# Designing a minibinder for a Kordia DUF4359 protein

The target is a DUF4359 domain-containing protein from Kordia.

Target sequence: MRLILITIISLITFSVSAQSKDEIIKELESVLKKHCISTQLKNAEIYYNTEEKIFDFGTRYNLRTTKLTYEFAGTAQEPIHMLQFVRDEKPNSSTSFFFDTKKSVYRVLDLIYLLKKLE

Starting binder: MIIIRITFLSDDTLEVEVRDYPDPDDPDDPVILIFAHVRVEPDEPVSEAIDDAFDDILEAAQEVFFLNQ

Every structure here is predicted, and every binding outcome is inferred from those predictions rather than measured.

## The first helix and first strand

What does P45D do to a binder loop proline that only grazes the target's D110?

Result: Computed binding goes down, and the starting design remains the template, the best design so far. The variant has no reliable placement on the target. Aspartate may be repelled by D110, or the loop may need proline's rigidity.

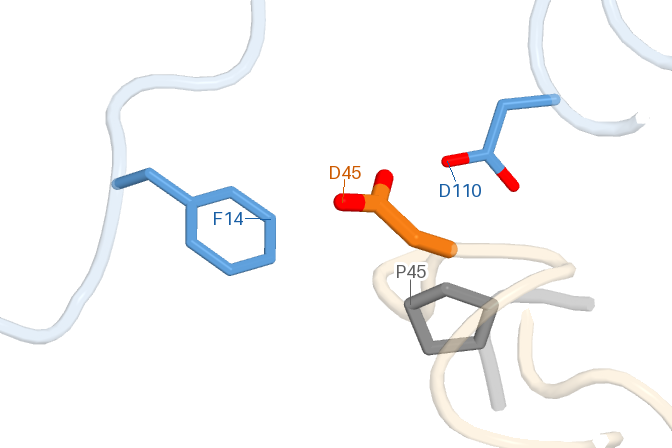
P45D is shown with target residues F14 and D110, with the old side chain gray, the new one orange and the target's residues blue. Each close-up shows one of several predicted models, with close polar atoms joined by dashes; some don't hold up in repeat predictions, and the text doesn't count them.

How does T7L + I50L fare? The binder's strand residue T7 rests against target K67 and hydrogen-bonds to T69, while its helix residue I50 leans on target Y106.

Result: The pair sends computed binding down and leaves the docking uncertain. Leucine cannot make threonine's side-chain hydrogen bond, but either swap could be responsible.

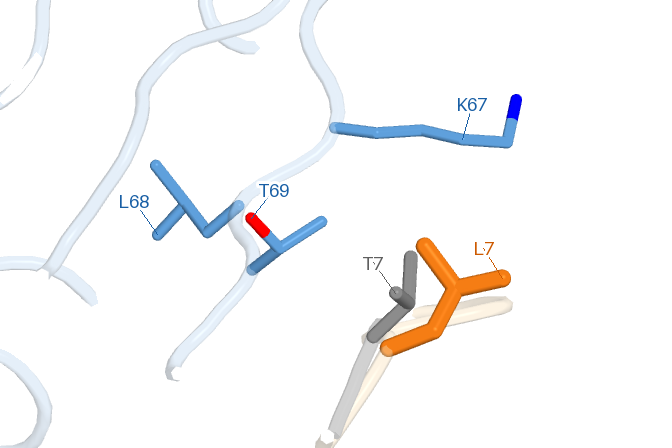
T7L is shown with target residues K67, L68 and T69.

What about T7H alone, which puts a polar ring where threonine meets target K67 and T69?

Result: Computed binding again goes down, with no dependable pose. Histidine can form hydrogen bonds, so the position may need threonine's compact, branched shape as well.

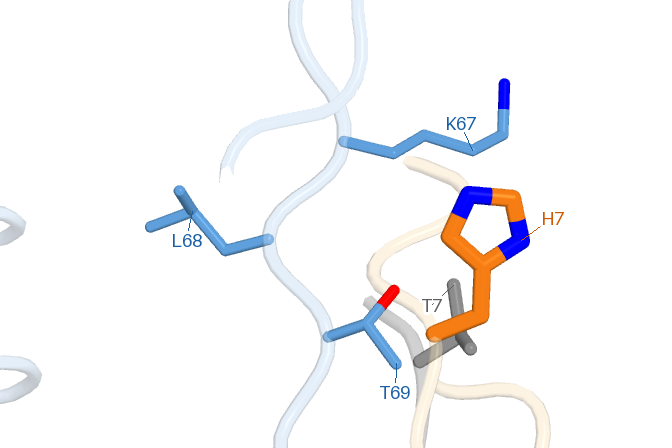
T7H is shown with target residues K67, L68 and T69, the variant overlaid on the template's pose.

The binder's helix residue D51 lies against target Y106 and hydrogen-bonds to it. What happens when D51N removes its charge?

Result: Computed binding holds about level, and the template stays. N51 only brushes Y106, which suggests that the hydrogen bond is dispensable in this template.

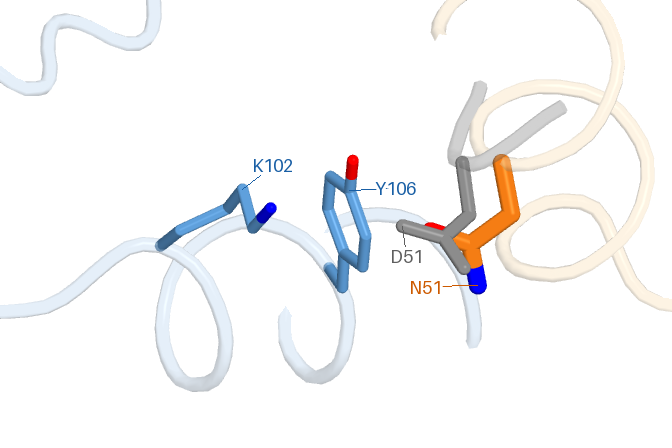
D51N is shown with target residues K102 and Y106.

What follows from I2S, near the start of the binder's strand, where isoleucine makes glancing contact with target F72 and A73?

Result: Down goes computed binding, and the complex can no longer be modelled with confidence. Such light contacts do not explain the loss, though isoleucine may help hold the strand in shape.

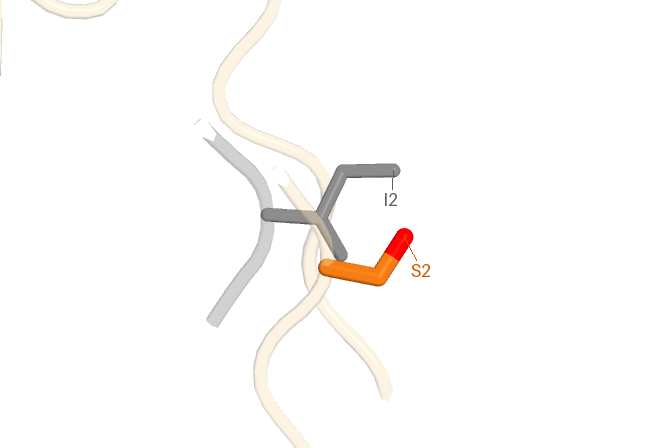
I2S is shown alone, with no target residue near enough to draw.

## Strand position 6 and helix position 47

The binder's I6 shares a backbone hydrogen bond with target Y70. What does I6T, a smaller and more polar branched residue, do there?

Result: Computed binding goes down, and no trustworthy pose emerges. Threonine could make the same backbone bond, so the loss of hydrophobic bulk is the likelier cause.

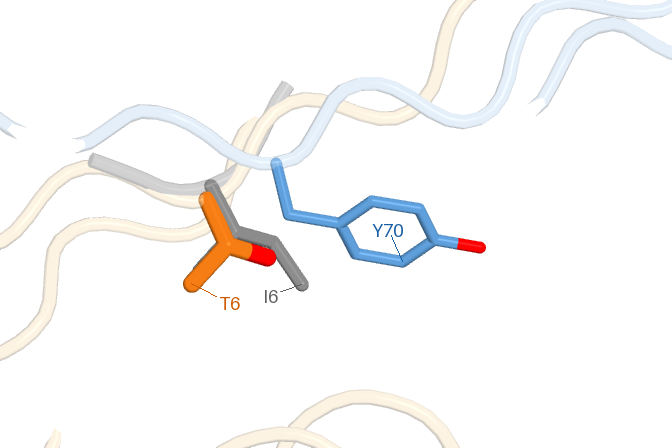
I6T is shown with target residue Y70.

The binder's S47 sits against target Y106 and hydrogen-bonds to D110 through both backbone and side chain. How does S47K, with its positive charge, compare?

Result: This swap takes computed binding down and leaves the binder's placement unclear. Although lysine complements D110 in charge, it may be too long for this close approach.

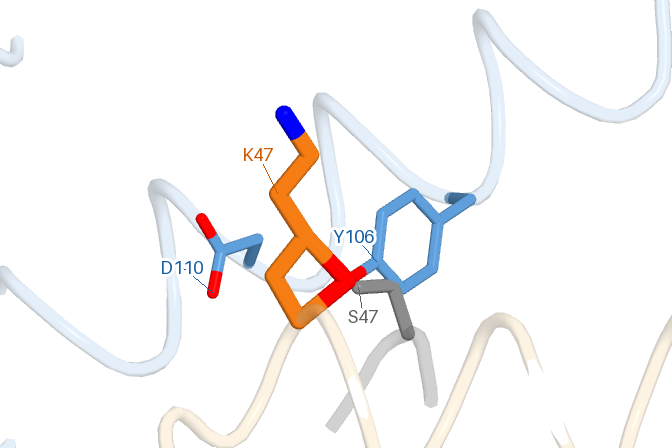
S47K is shown with target residues Y106 and D110.

What does I6Q bring, with a longer, polar side chain where the binder's backbone pairs with target Y70?

Result: Computed binding goes down here too, without a convincing pose. Together with I6T, this suggests that the site prefers a nonpolar side chain.

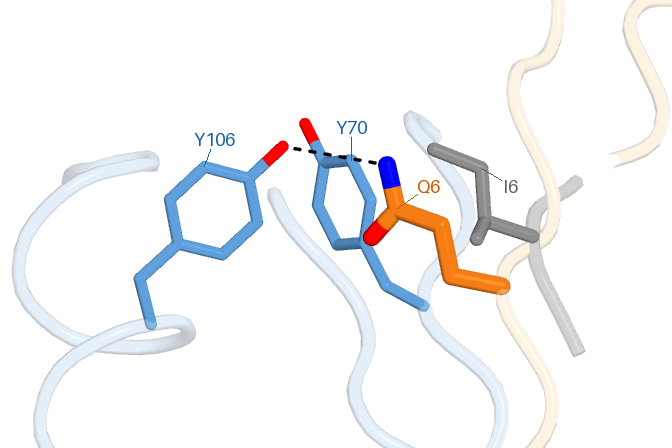
I6Q is shown with target residues Y70 and Y106.

And S47D, which puts a short acid in place of the serine touching target Y106 and D110?

Result: The variant's computed binding goes down and its docking is unresolved, so the starting design is still the template. Repulsion from D110 is plausible, but since lysine also loses, serine's small, neutral hydroxyl may be what matters.

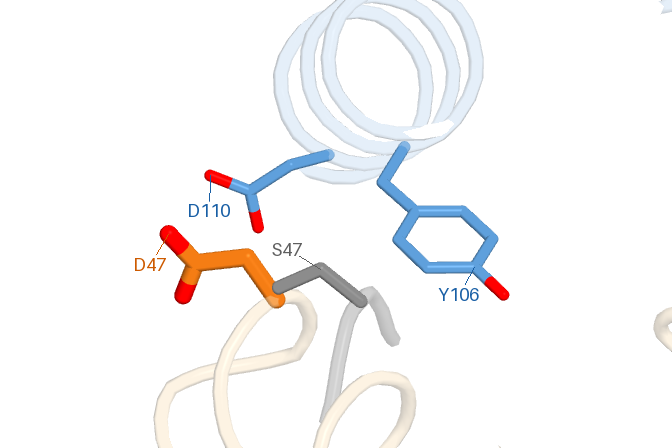
S47D is shown with target residues Y106 and D110.

## Along the paired strand

The binder's F8 makes a backbone hydrogen bond to target L68 and nestles among L68, L109 and Y113. What happens when F8I replaces its ring?

Result: Computed binding goes up sharply, and this variant becomes the template. I8 keeps the backbone bond, but the ring's packing disappears, as does a salt bridge from binder D11 to target K116. The contacts do not explain the gain. Isoleucine, smaller and well suited to strands, may let the two backbones pair more comfortably.

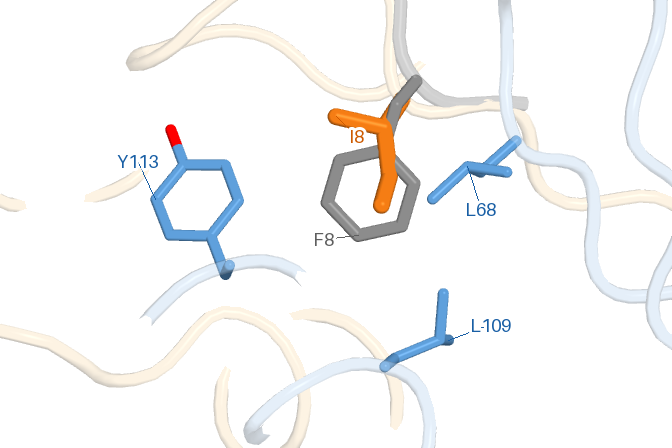
F8I is shown with target residues L68, L109 and Y113.

In this template, binder T7 still meets target K67 and hydrogen-bonds to T69. What does the small amide of T7N do?

Result: Computed binding goes down steeply, and the swap is dropped. Yet N7 keeps those contacts, and binder I8 gains one with target L109. The cause may lie in the strand itself: threonine branches next to the backbone, which favors strands, whereas asparagine, histidine and leucine do not branch there.

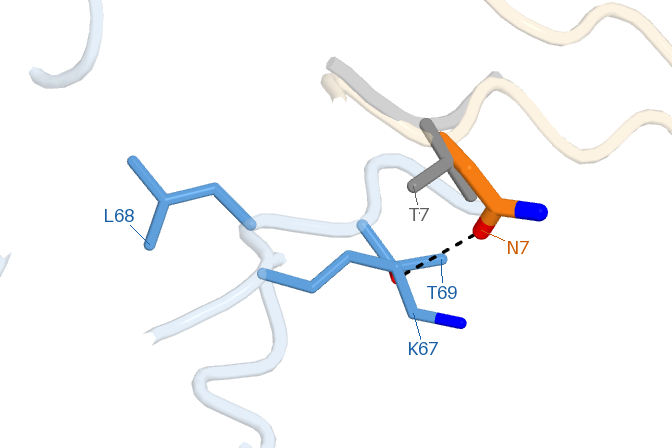
T7N is shown with target residues K67, L68 and T69.

How does I4V fare, shortening a binder residue that lies against target F72 and pairs with its backbone?

Result: There is little change in computed binding, so the template stands. V4 keeps both interactions. Binder I2 gains a backbone bond to target G74 and contact with T75, and binder I3 reaches target A73, but binder F54 leaves target Y70. These changes may offset one another.

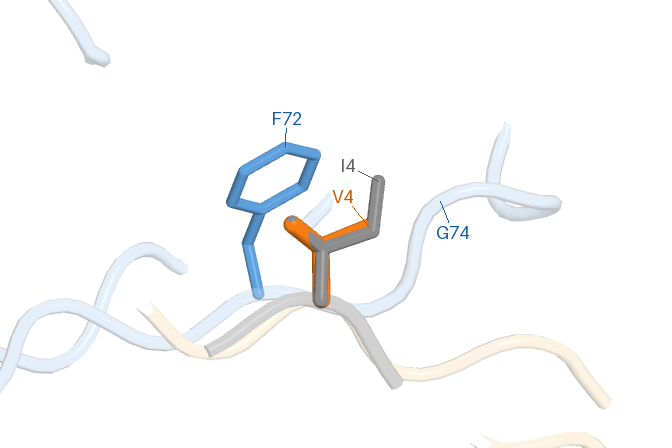
I4V is shown with target residues F72 and G74.

Binder I6 still engages target Y70 through the backbone alone. What comes of giving it an aromatic ring with I6F?

Result: By a wide margin, computed binding goes up, making this the new template. F6 keeps the backbone bond and now presses its ring against Y70. Added hydrophobic bulk probably helps, consistent with the losses from threonine and glutamine.

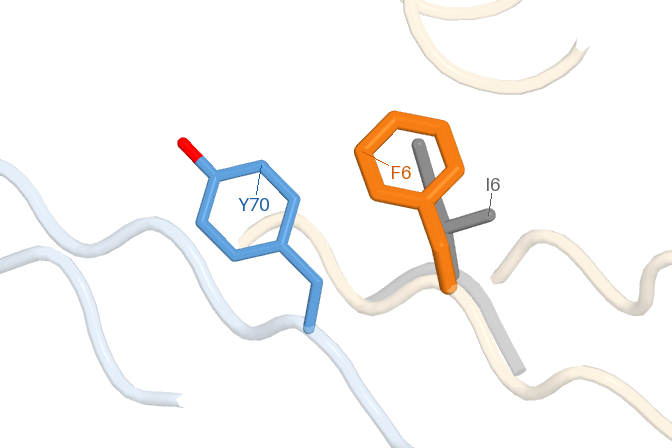
I6F is shown with target residue Y70.

What does I4L + F65R do? Binder I4 touches target F72 and pairs with its backbone, while the binder's helix residue F65 has no lasting contact with the target.

Result: Computed binding goes up, and both swaps enter the template. L4 keeps the backbone bond but loses side-chain contact with F72, and R65 stays off the interface. Binder F6 also loses its packing against target Y70, and binder S47 its backbone bond to target D110. The contacts offer no explanation for the gain, and neither swap can be credited alone.

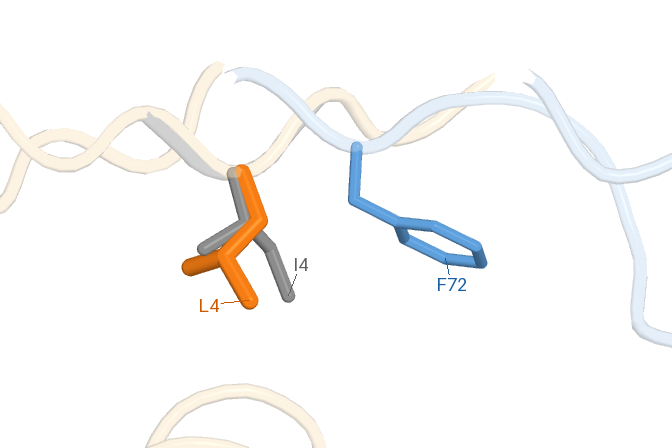
I4L is shown with target residue F72.

## The strand's start and the helix face

Binder I2 skims target F72, A73 and G74, while the binder's helix residue F54 sits against target Y70, F72 and K102. How does I2E + F54L turn out?

Result: Computed binding goes far down, and the pair is discarded. The binder shifts, and neither new residue keeps a stable hold on the target. Binder F6 now meets target Y70, Y106 and L109, but binder I3 loses target E71, binder I50 loses target Y70, and binder D51 loses its salt bridge to target K102. Removing the F54 ring may unseat the helix, though I2S also lost ground, so I2E could contribute.

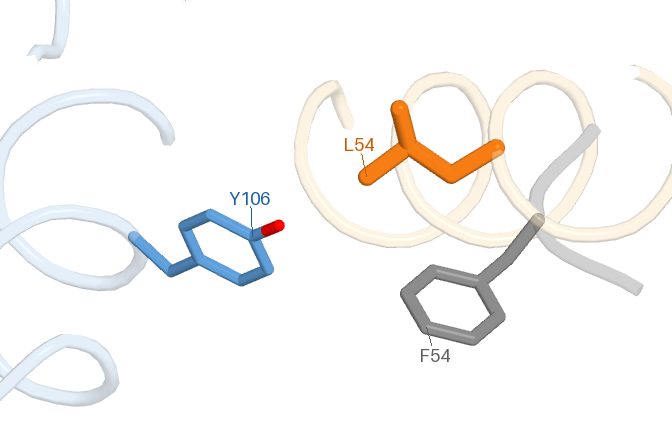
F54L is shown with target residue Y106, the template overlaid on the variant's pose.

What happens when R5A trims the binder's strand arginine, which lies along target T69?

Result: Computed binding is essentially unchanged, and the template is kept. A5 touches target E71 instead, and binder S47 regains its backbone bond to target D110. The long, charged side chain appears optional here.

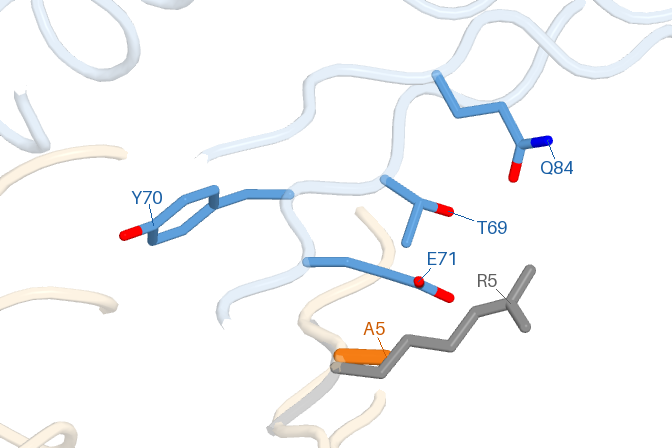
R5A is shown with target residues T69, Y70, E71 and Q84.

Binder D51 now forms a salt bridge with target K102, besides touching and hydrogen-bonding to Y106. What does the longer acid of D51E do?

Result: Computed binding stays about the same, and the swap is not adopted. E51 preserves these interactions, while binder V46 picks up target Y113 and binder S47 recovers its backbone bond to target D110. Either acid seems able to reach both partners.

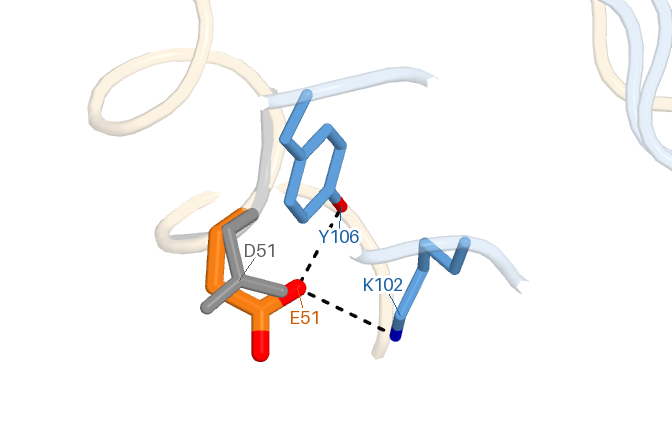
D51E is shown with target residues K102 and Y106.

## What the target asks of a binder

The best design overall carries I4L + I6F + F8I + F65R. Its predicted binding is far above that of the starting design, and its interface is modelled with confidence.

Final binder: MIILRFTILSDDTLEVEVRDYPDPDDPDDPVILIFAHVRVEPDEPVSEAIDDAFDDILEAAQEVRFLNQ

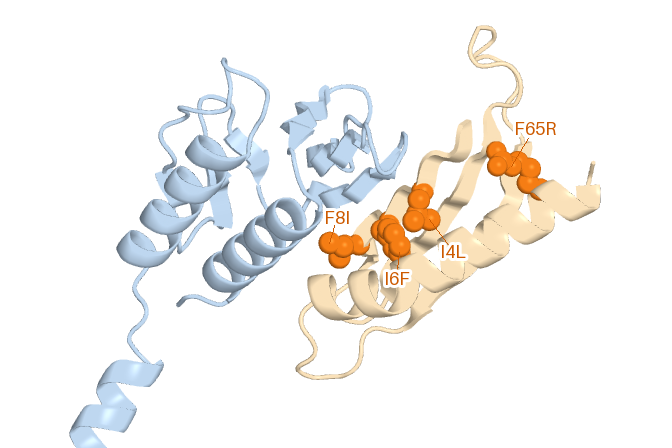
The whole final complex is shown with the target pale blue, the binder pale orange and the side chains that differ from the start as orange spheres.

The predictions favor a binder strand whose positions 4, 6 and 8 pair backbones with target F72, Y70 and L68. Position 4 accepts isoleucine, valine or leucine, the last tried only alongside F65R. Position 6 does best with phenylalanine, and position 8 prefers isoleucine to phenylalanine. Threonine is favored at position 7, against target K67 and T69, while position 5 tolerates alanine.

On the binder's helix, the predictions favor a small serine at 47, beside target Y106 and D110. Position 51 accepts either acid near target K102 and Y106, and tolerated asparagine in the starting design. Binder I50 and F54 cover the target's aromatic patch of Y70, F72 and Y106. Both seem worth keeping, although each was changed only as part of a pair.

The predictions disfavor polar replacements at binder positions 2 and 6, replacements for threonine at 7, aspartate at 45, and either charge at 47.